Designing an antibody against bacterial RecX

A tyrosine stands out among the arginines and lysines of this largely helical site on the bacterial regulatory protein RecX. The binder is an antibody Fv, with a heavy chain (HC) and a light chain (LC). All structures and binding outcomes here come from computation, not measurement.

Target sequence: MREIKAKIDNPLSELISDDIFDLLDSHGLIDDKAVRDYQIRKKFKQLRSGKLSAGDAIDAIRAEYPYLQFDTIRKIVYQISK

Starting design: VH: EVQLLESGGDLIQPGGSLRLSCAASGVTISDYLMSWVRQAPGKGLEWVSIIWLSGDTDYADSVKGRFTISRDNSKNTLYLQMHSLRAEDTAVYYCARGLISVTMDVWGKGTTVTVSS VL: DIVMTQSPSFLSASVGDRVTITCRASQGISDDLAWYQQKPGKAPKLLIQAFDFLQSGVPSRFSGSGSGTEFTLTISSLQPEDFATYYCQQDDSAPFTFGQGTKVEIK

Structure prediction before any mutation:
């Protein structure tokens, strides 16, 4: 009998299925810092698409990540490779 | 490889209408900020329009009310519908993608619109 | 609308020269400035965004500096392939205006 639990949402659901994420996570193959940085870039794109300036978008992200400095977030969003 | 290819540029009389297309490959355009930029002969770059992820749109003052940016996600194609064309709309029109922001890291080759009597 | 003014509009230089191009905004734009390079008959190429973040594949001789209303693109040692027109663009708020361009020609 399978217990019903709230699953942690797949933070990479745009890239890989929940089953693949769970498999990779169970083997310690998910880099938490890389996942955080991906989520920050996604949020920045969403906020820019809400017409916030880049500075206002970074400030809004800082509310969710208060341990990160403005310049750290700025580097995360702008140093992405293709 | 991401590629953008504009088409639909033509010679047209003032007051006419024209629709430009930008076919995209290697990218899903609904995931990115997409813009039109134009360049009149011998002149600088002029930002024309953007379509946001939400589908909301913004335009340069010079084209408001005359131009409409849109996209067809099933065809992975961006459009610029132009009405009430004027001589000052004569330009090469580029479509462009913003990877993370408004700044445009991928550009098409451009399509030429000439508005002349 | 935020007016972007580039200086100089035209620049004649030799290979190996240090070249500096200035872009001034009519109001504060924070760090929201990009630089583009355009060669004749070609689409523009993004060099720098957020005033100092170099794009992948752009040579390290290109650098950006500035803040607020005044920004500078520097080419530390001009190469033959750098003879082109350079544009700044603010991406703070729509309309996302460009500067008028700076043409860099061989002396």

Numbering runs sequentially along each chain. Residues marked HC or LC are the binder's, and all others are the target's. Each trial is compared with the baseline, the best design so far.

1. HC D58 forms a salt bridge with target K51. Would HC D58→S disrupt binding? No, predicted binding looks undisturbed, and the baseline stays. Serine only grazes K51, so this bridge appears dispensable, perhaps because an exposed ion pair gains little over contact with water.

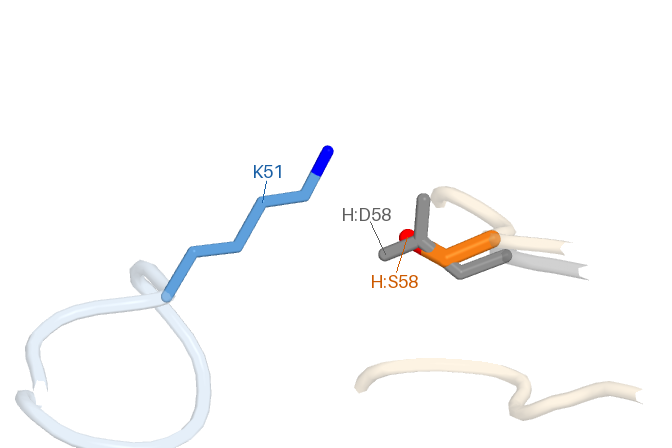
HC D58→S beside target K51, with the old side chain in gray, the new one in orange and the target in blue. Throughout, dashed lines are the polar contacts of just the one model drawn; the text counts only contacts that most of the models share.

2. HC S101 hydrogen-bonds to target R48. How does predicted affinity change with HC S101→H? It falls, and serine stays. The variant cannot be placed reliably on the target, but a histidine ring may be too bulky for a spot that suits a small hydroxyl.

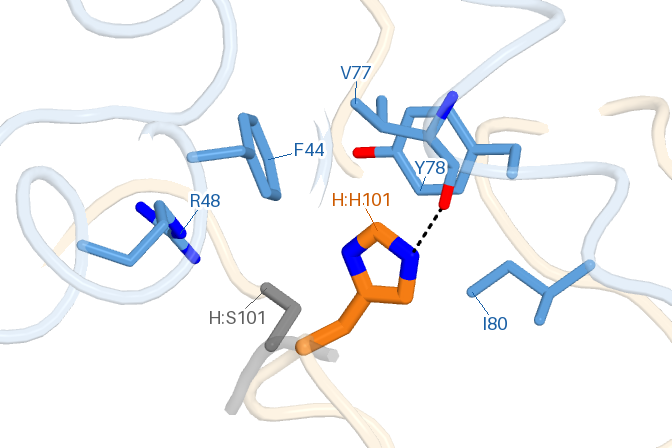
HC S101→H with target F44, R48, V77, Y78 and I80.

3. LC F53 packs against target R74, K75, Y78 and Q79. Does LC F53→R help, hurt or make no difference? It is predicted to hurt badly and is dropped. Its contacts are uncertain, but arginine probably sacrifices the ring's broad packing while bringing positive charge close to R74 and K75.

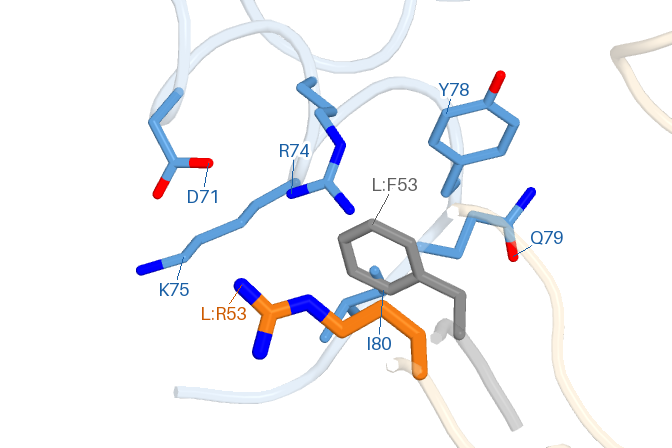
LC F53→R with target R74, K75, Y78, Q79 and their neighbours.

4. LC D32 only brushes target S53, A54 and Y78. What would happen to binding with LC D32→S? It is predicted to improve, and the substitution joins the baseline. Serine merely grazes A54, so the contacts do not explain the gain. Possibly the aspartate was partly shielded from water without a charged partner to compensate.

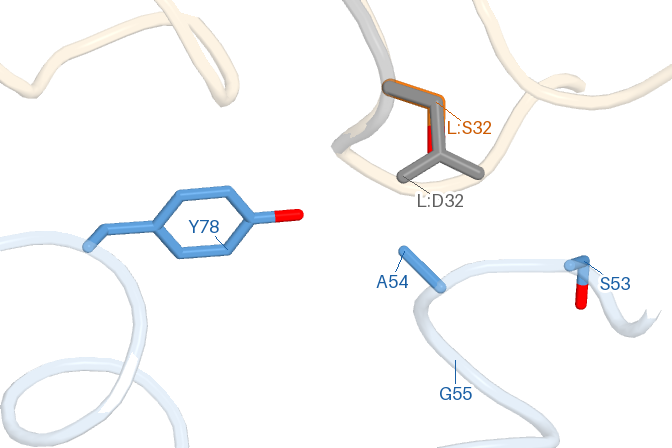
LC D32→S with target S53, A54, G55 and Y78.

5. HC D31 makes a backbone hydrogen bond with target K45. Does HC D31→N leave binding better or worse? Neither: predicted binding is about equal, and the baseline stands. Asparagine keeps the bond, which suggests that the charge matters little here.

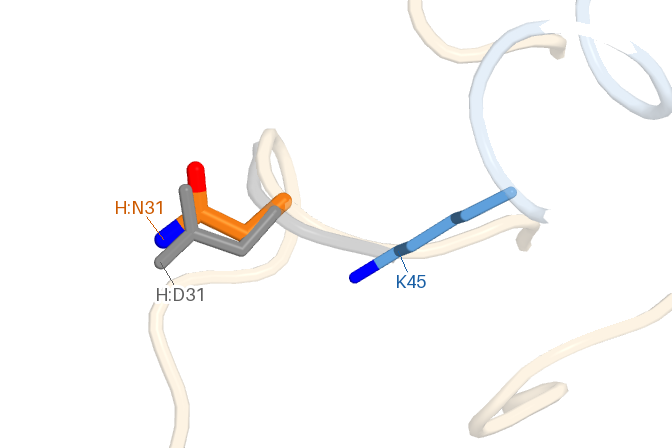
HC D31→N beside target K45.

6. LC A50 packs against target Y78 and makes a backbone hydrogen bond with R74. Does the LC A50→E variant hold on as well? No, it is predicted to hold less well, so alanine stays. Glutamate keeps both contacts, adds packing on R74 and hydrogen-bonds to Y78. Crowding or the cost of burying a charge may outweigh those additions.

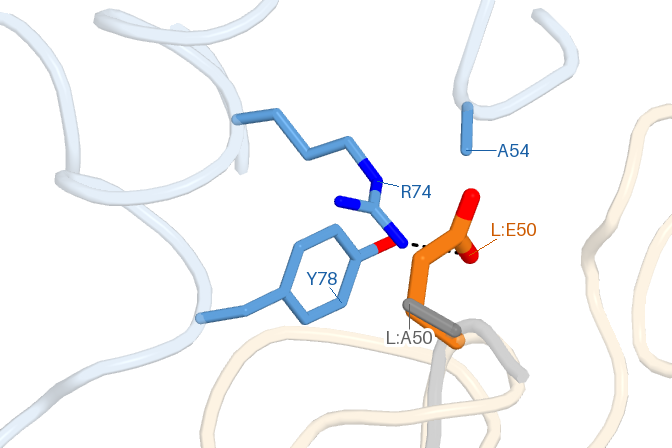
LC A50→E with target A54, R74 and Y78.

7. LC D31 forms a salt bridge with target R74. Would LC D31→E disrupt binding? No, binding looks undisturbed in the prediction, and aspartate is kept. Glutamate preserves the bridge and also lies against R74, whose long side chain can probably accommodate either acid.

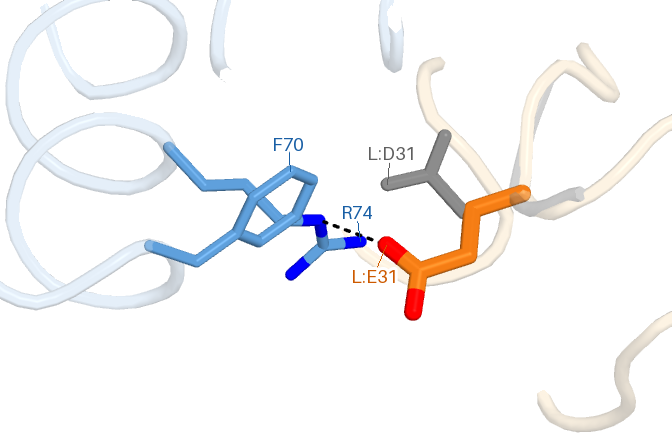
LC D31→E with target F70 and R74.

8. LC D92 makes only glancing contact with target R48 and S53. What does LC D92→L do to predicted affinity? It lowers it, and the substitution is dropped. No dependable pose emerges, and the old contacts explain little. The acid may help by contributing negative charge near R48, which leucine cannot do.

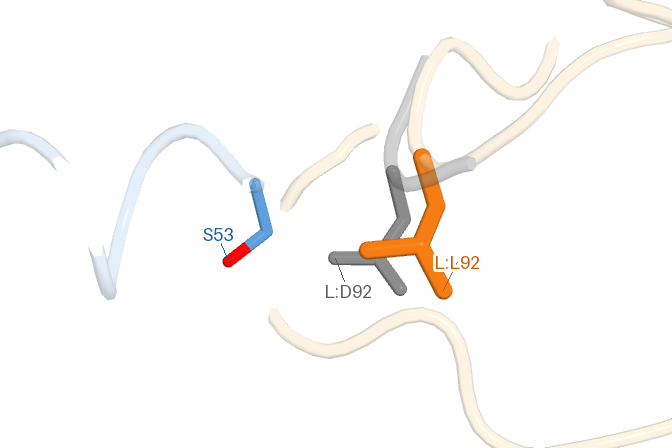
LC D92→L beside target S53.

9. HC D56 barely reaches target K51. Is HC D56→E helpful, harmful or neutral? The prediction is neutral, leaving the baseline unchanged. The longer glutamate packs against K51 and forms a salt bridge with it. As in trial 1, an individual bridge to this lysine seems to count for little.

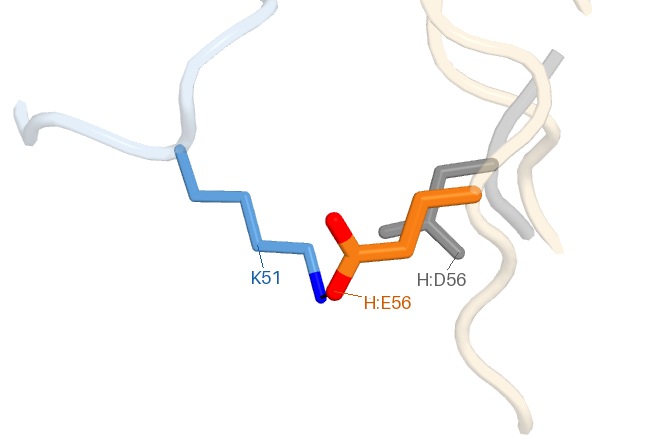
HC D56→E beside target K51.

10. LC D91 holds target R48 through a salt bridge and a backbone hydrogen bond. If LC D91→N were introduced, what would happen? Binding is predicted to weaken sharply, so aspartate stays. The variant's pose is uncertain, but asparagine is almost the same size as aspartate, which points to the lost charge as the cause.

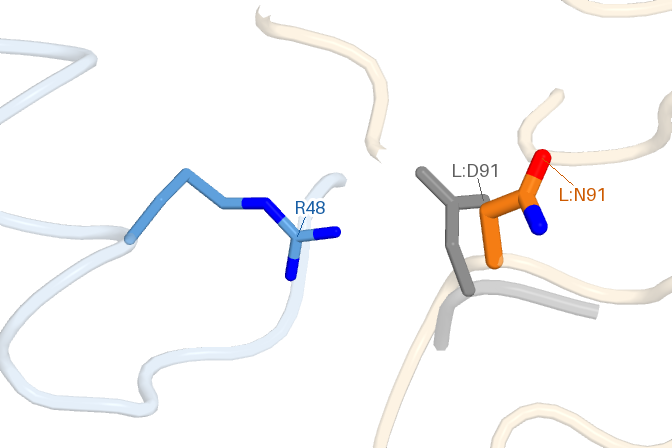
LC D91→N beside target R48.

11. HC D56 still sits at the edge of contact with target K51. Is binding better or worse with HC D56→R? It is predicted to be far worse, and the substitution is discarded. With no trustworthy pose, the likeliest reason is repulsion from K51. Length alone seems less likely, since glutamate is tolerated.

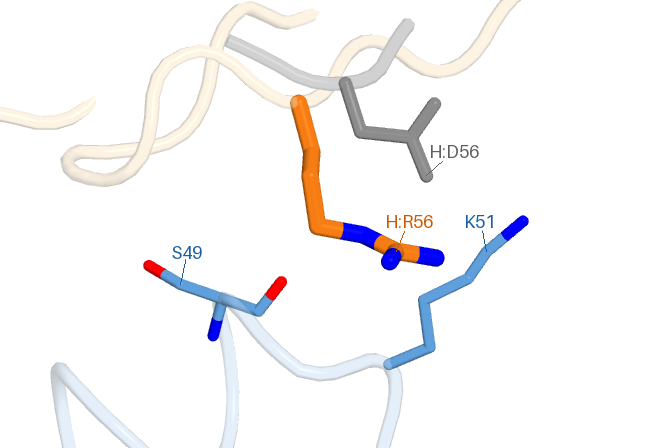
HC D56→R with target S49 and K51.

12. In the current baseline, HC L33 only skims target S49. Does the HC L33→F variant hold on as well? Yes, it is predicted to hold even better, and it becomes the baseline. The ring packs against K45, R48 and S49, probably filling space that leucine leaves open. Elsewhere, HC S54 gains a backbone hydrogen bond with S49 and HC I100 packs against Y78, while HC L53 loses its packing on S49.

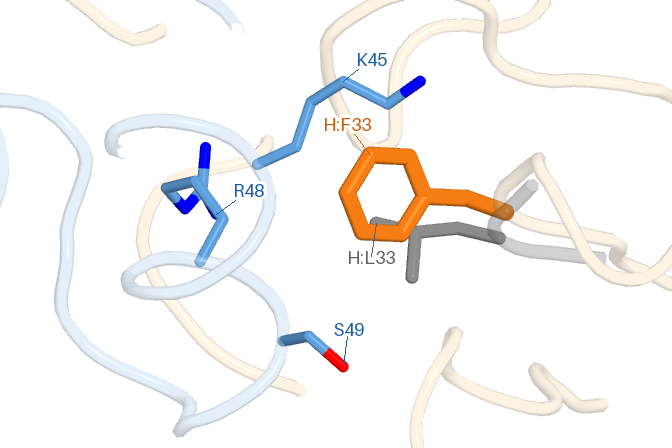
HC L33→F with target K45, R48 and S49.

13. LC D31 now packs against target R74 as well as forming its salt bridge. Would LC D31→E disrupt binding in this baseline? No, predicted binding is about the same, and aspartate stays. Glutamate makes the same contacts, again suggesting that either acid serves.

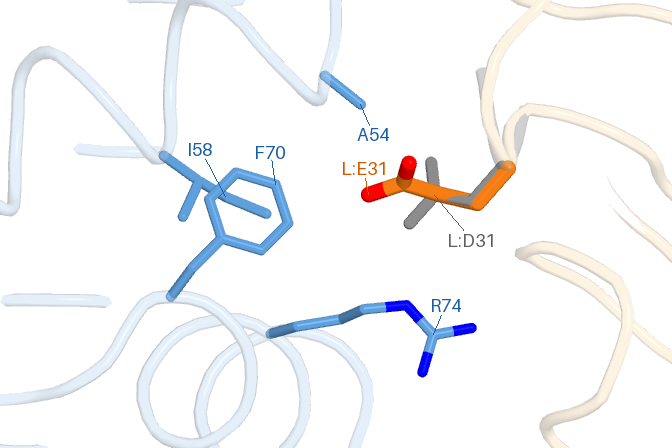
LC D31→E with target A54, I58, F70 and R74.

14. HC W52 packs against target R48, S49 and K51. How does predicted affinity respond to HC W52→Y? It rises, and tyrosine enters the baseline. The smaller ring keeps S49 and K51 but gives up R48, while HC L53 regains its packing on S49. Tyrosine may let the loop settle more comfortably alongside HC F33.

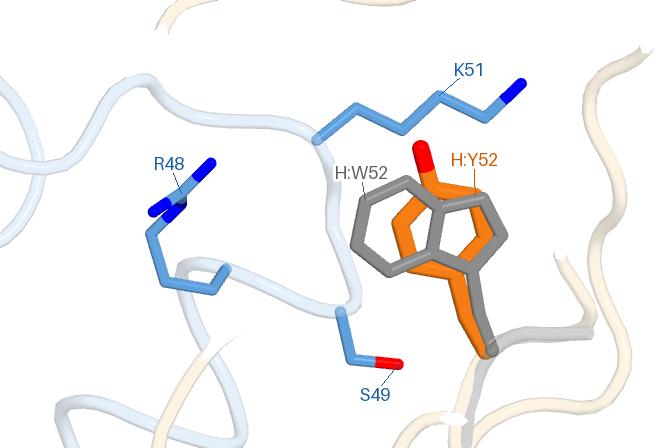
HC W52→Y with target R48, S49 and K51.

15. HC S54 hydrogen-bonds to target S49 through both backbone and side chain. Does HC S54→I help, hurt or make no difference? It makes little predicted difference, and serine is kept. Isoleucine loses those bonds and barely meets S49, so they appear to add little.

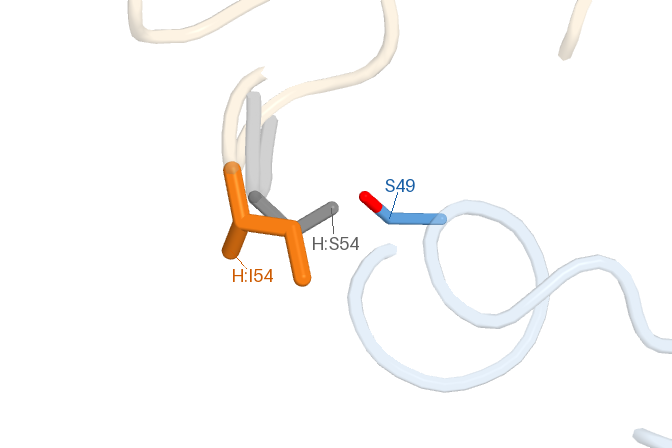
HC S54→I beside target S49.

16. LC S56 only grazes target K82. What would LC S56→Q do to binding? Little change is predicted, and the baseline stands. Glutamine brushes S81 and K82, while HC L99 loses its packing on I80. This position is probably too peripheral for the swap to matter.

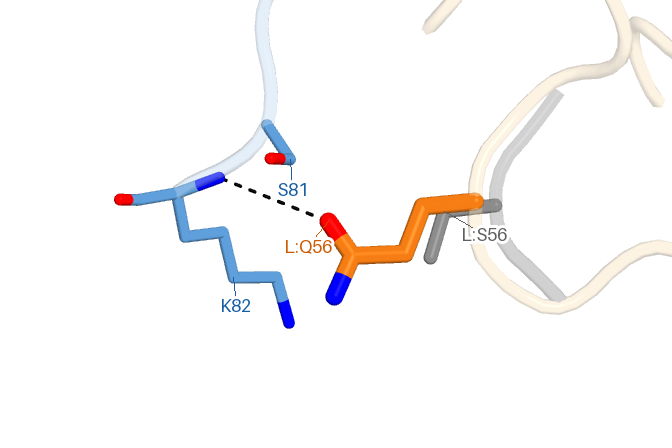
LC S56→Q with target S81 and K82.

17. HC L53 packs against target K45 and S49 and makes a backbone hydrogen bond with S49. Does HC L53→V leave binding better or worse? Neither: the two are predicted to bind about equally, so leucine stays. Valine keeps the bond but loses the packing, and HC S54 gains a hydrogen bond to the S49 backbone, which may compensate.

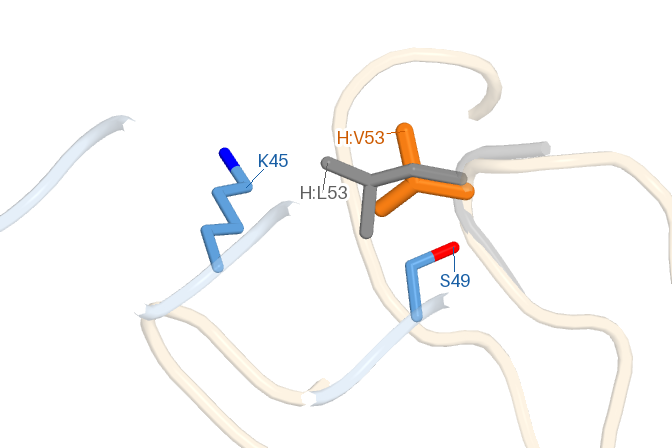
HC L53→V with target K45 and S49.

The best design overall carries LC D32→S, HC L33→F and HC W52→Y. It is predicted to bind far better than the starting design, though confidence in its modelled interface is only moderate.

Final design: VH: EVQLLESGGDLIQPGGSLRLSCAASGVTISDYFMSWVRQAPGKGLEWVSIIYLSGDTDYADSVKGRFTISRDNSKNTLYLQMHSLRAEDTAVYYCARGLISVTMDVWGKGTTVTVSS VL: DIVMTQSPSFLSASVGDRVTITCRASQGISDSLAWYQQKPGKAPKLLIQAFDFLQSGVPSRFSGSGSGTEFTLTISSLQPEDFATYYCQQDDSAPFTFGQGTKVEIK

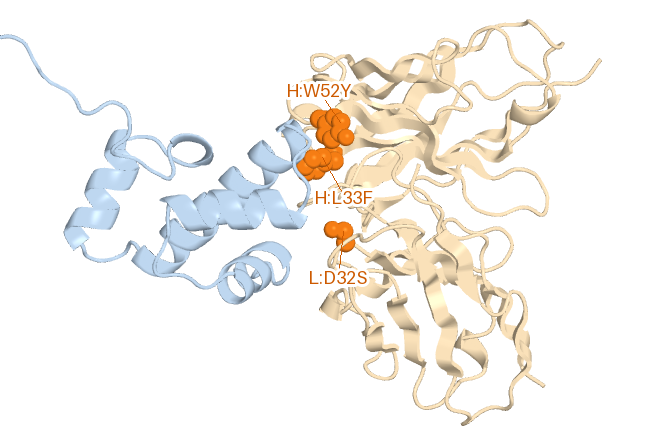
The final complex, with the target in pale blue, the binder in pale orange and side chains that differ from the start as orange spheres.

The predictions favor an interface built around target R48 and the R74 and Y78 patch. R48 wants an acid at LC 91 and a small hydrogen-bonding residue at HC 101, with aspartate preferred to leucine nearby at LC 92. R74 and Y78 suit an aromatic ring at LC 53, a small side chain at LC 50 and either acid at LC 31, while serine is preferred to aspartate at LC 32. The stretch from K45 to K51 favors phenylalanine at HC 33 and, alongside it, tyrosine at HC 52. HC I100 adds broad hydrophobic packing in the model, though no trial tests it.

HC 31, 53, 54 and 58 and LC 56 tolerate the substitutions tried, and HC 56 accepts either acid. The predictions argue against placing positive charge beside K51 or R74 and K75, neutralizing LC D91, or putting larger polar side chains at HC 101 and LC 50, even where they add contacts.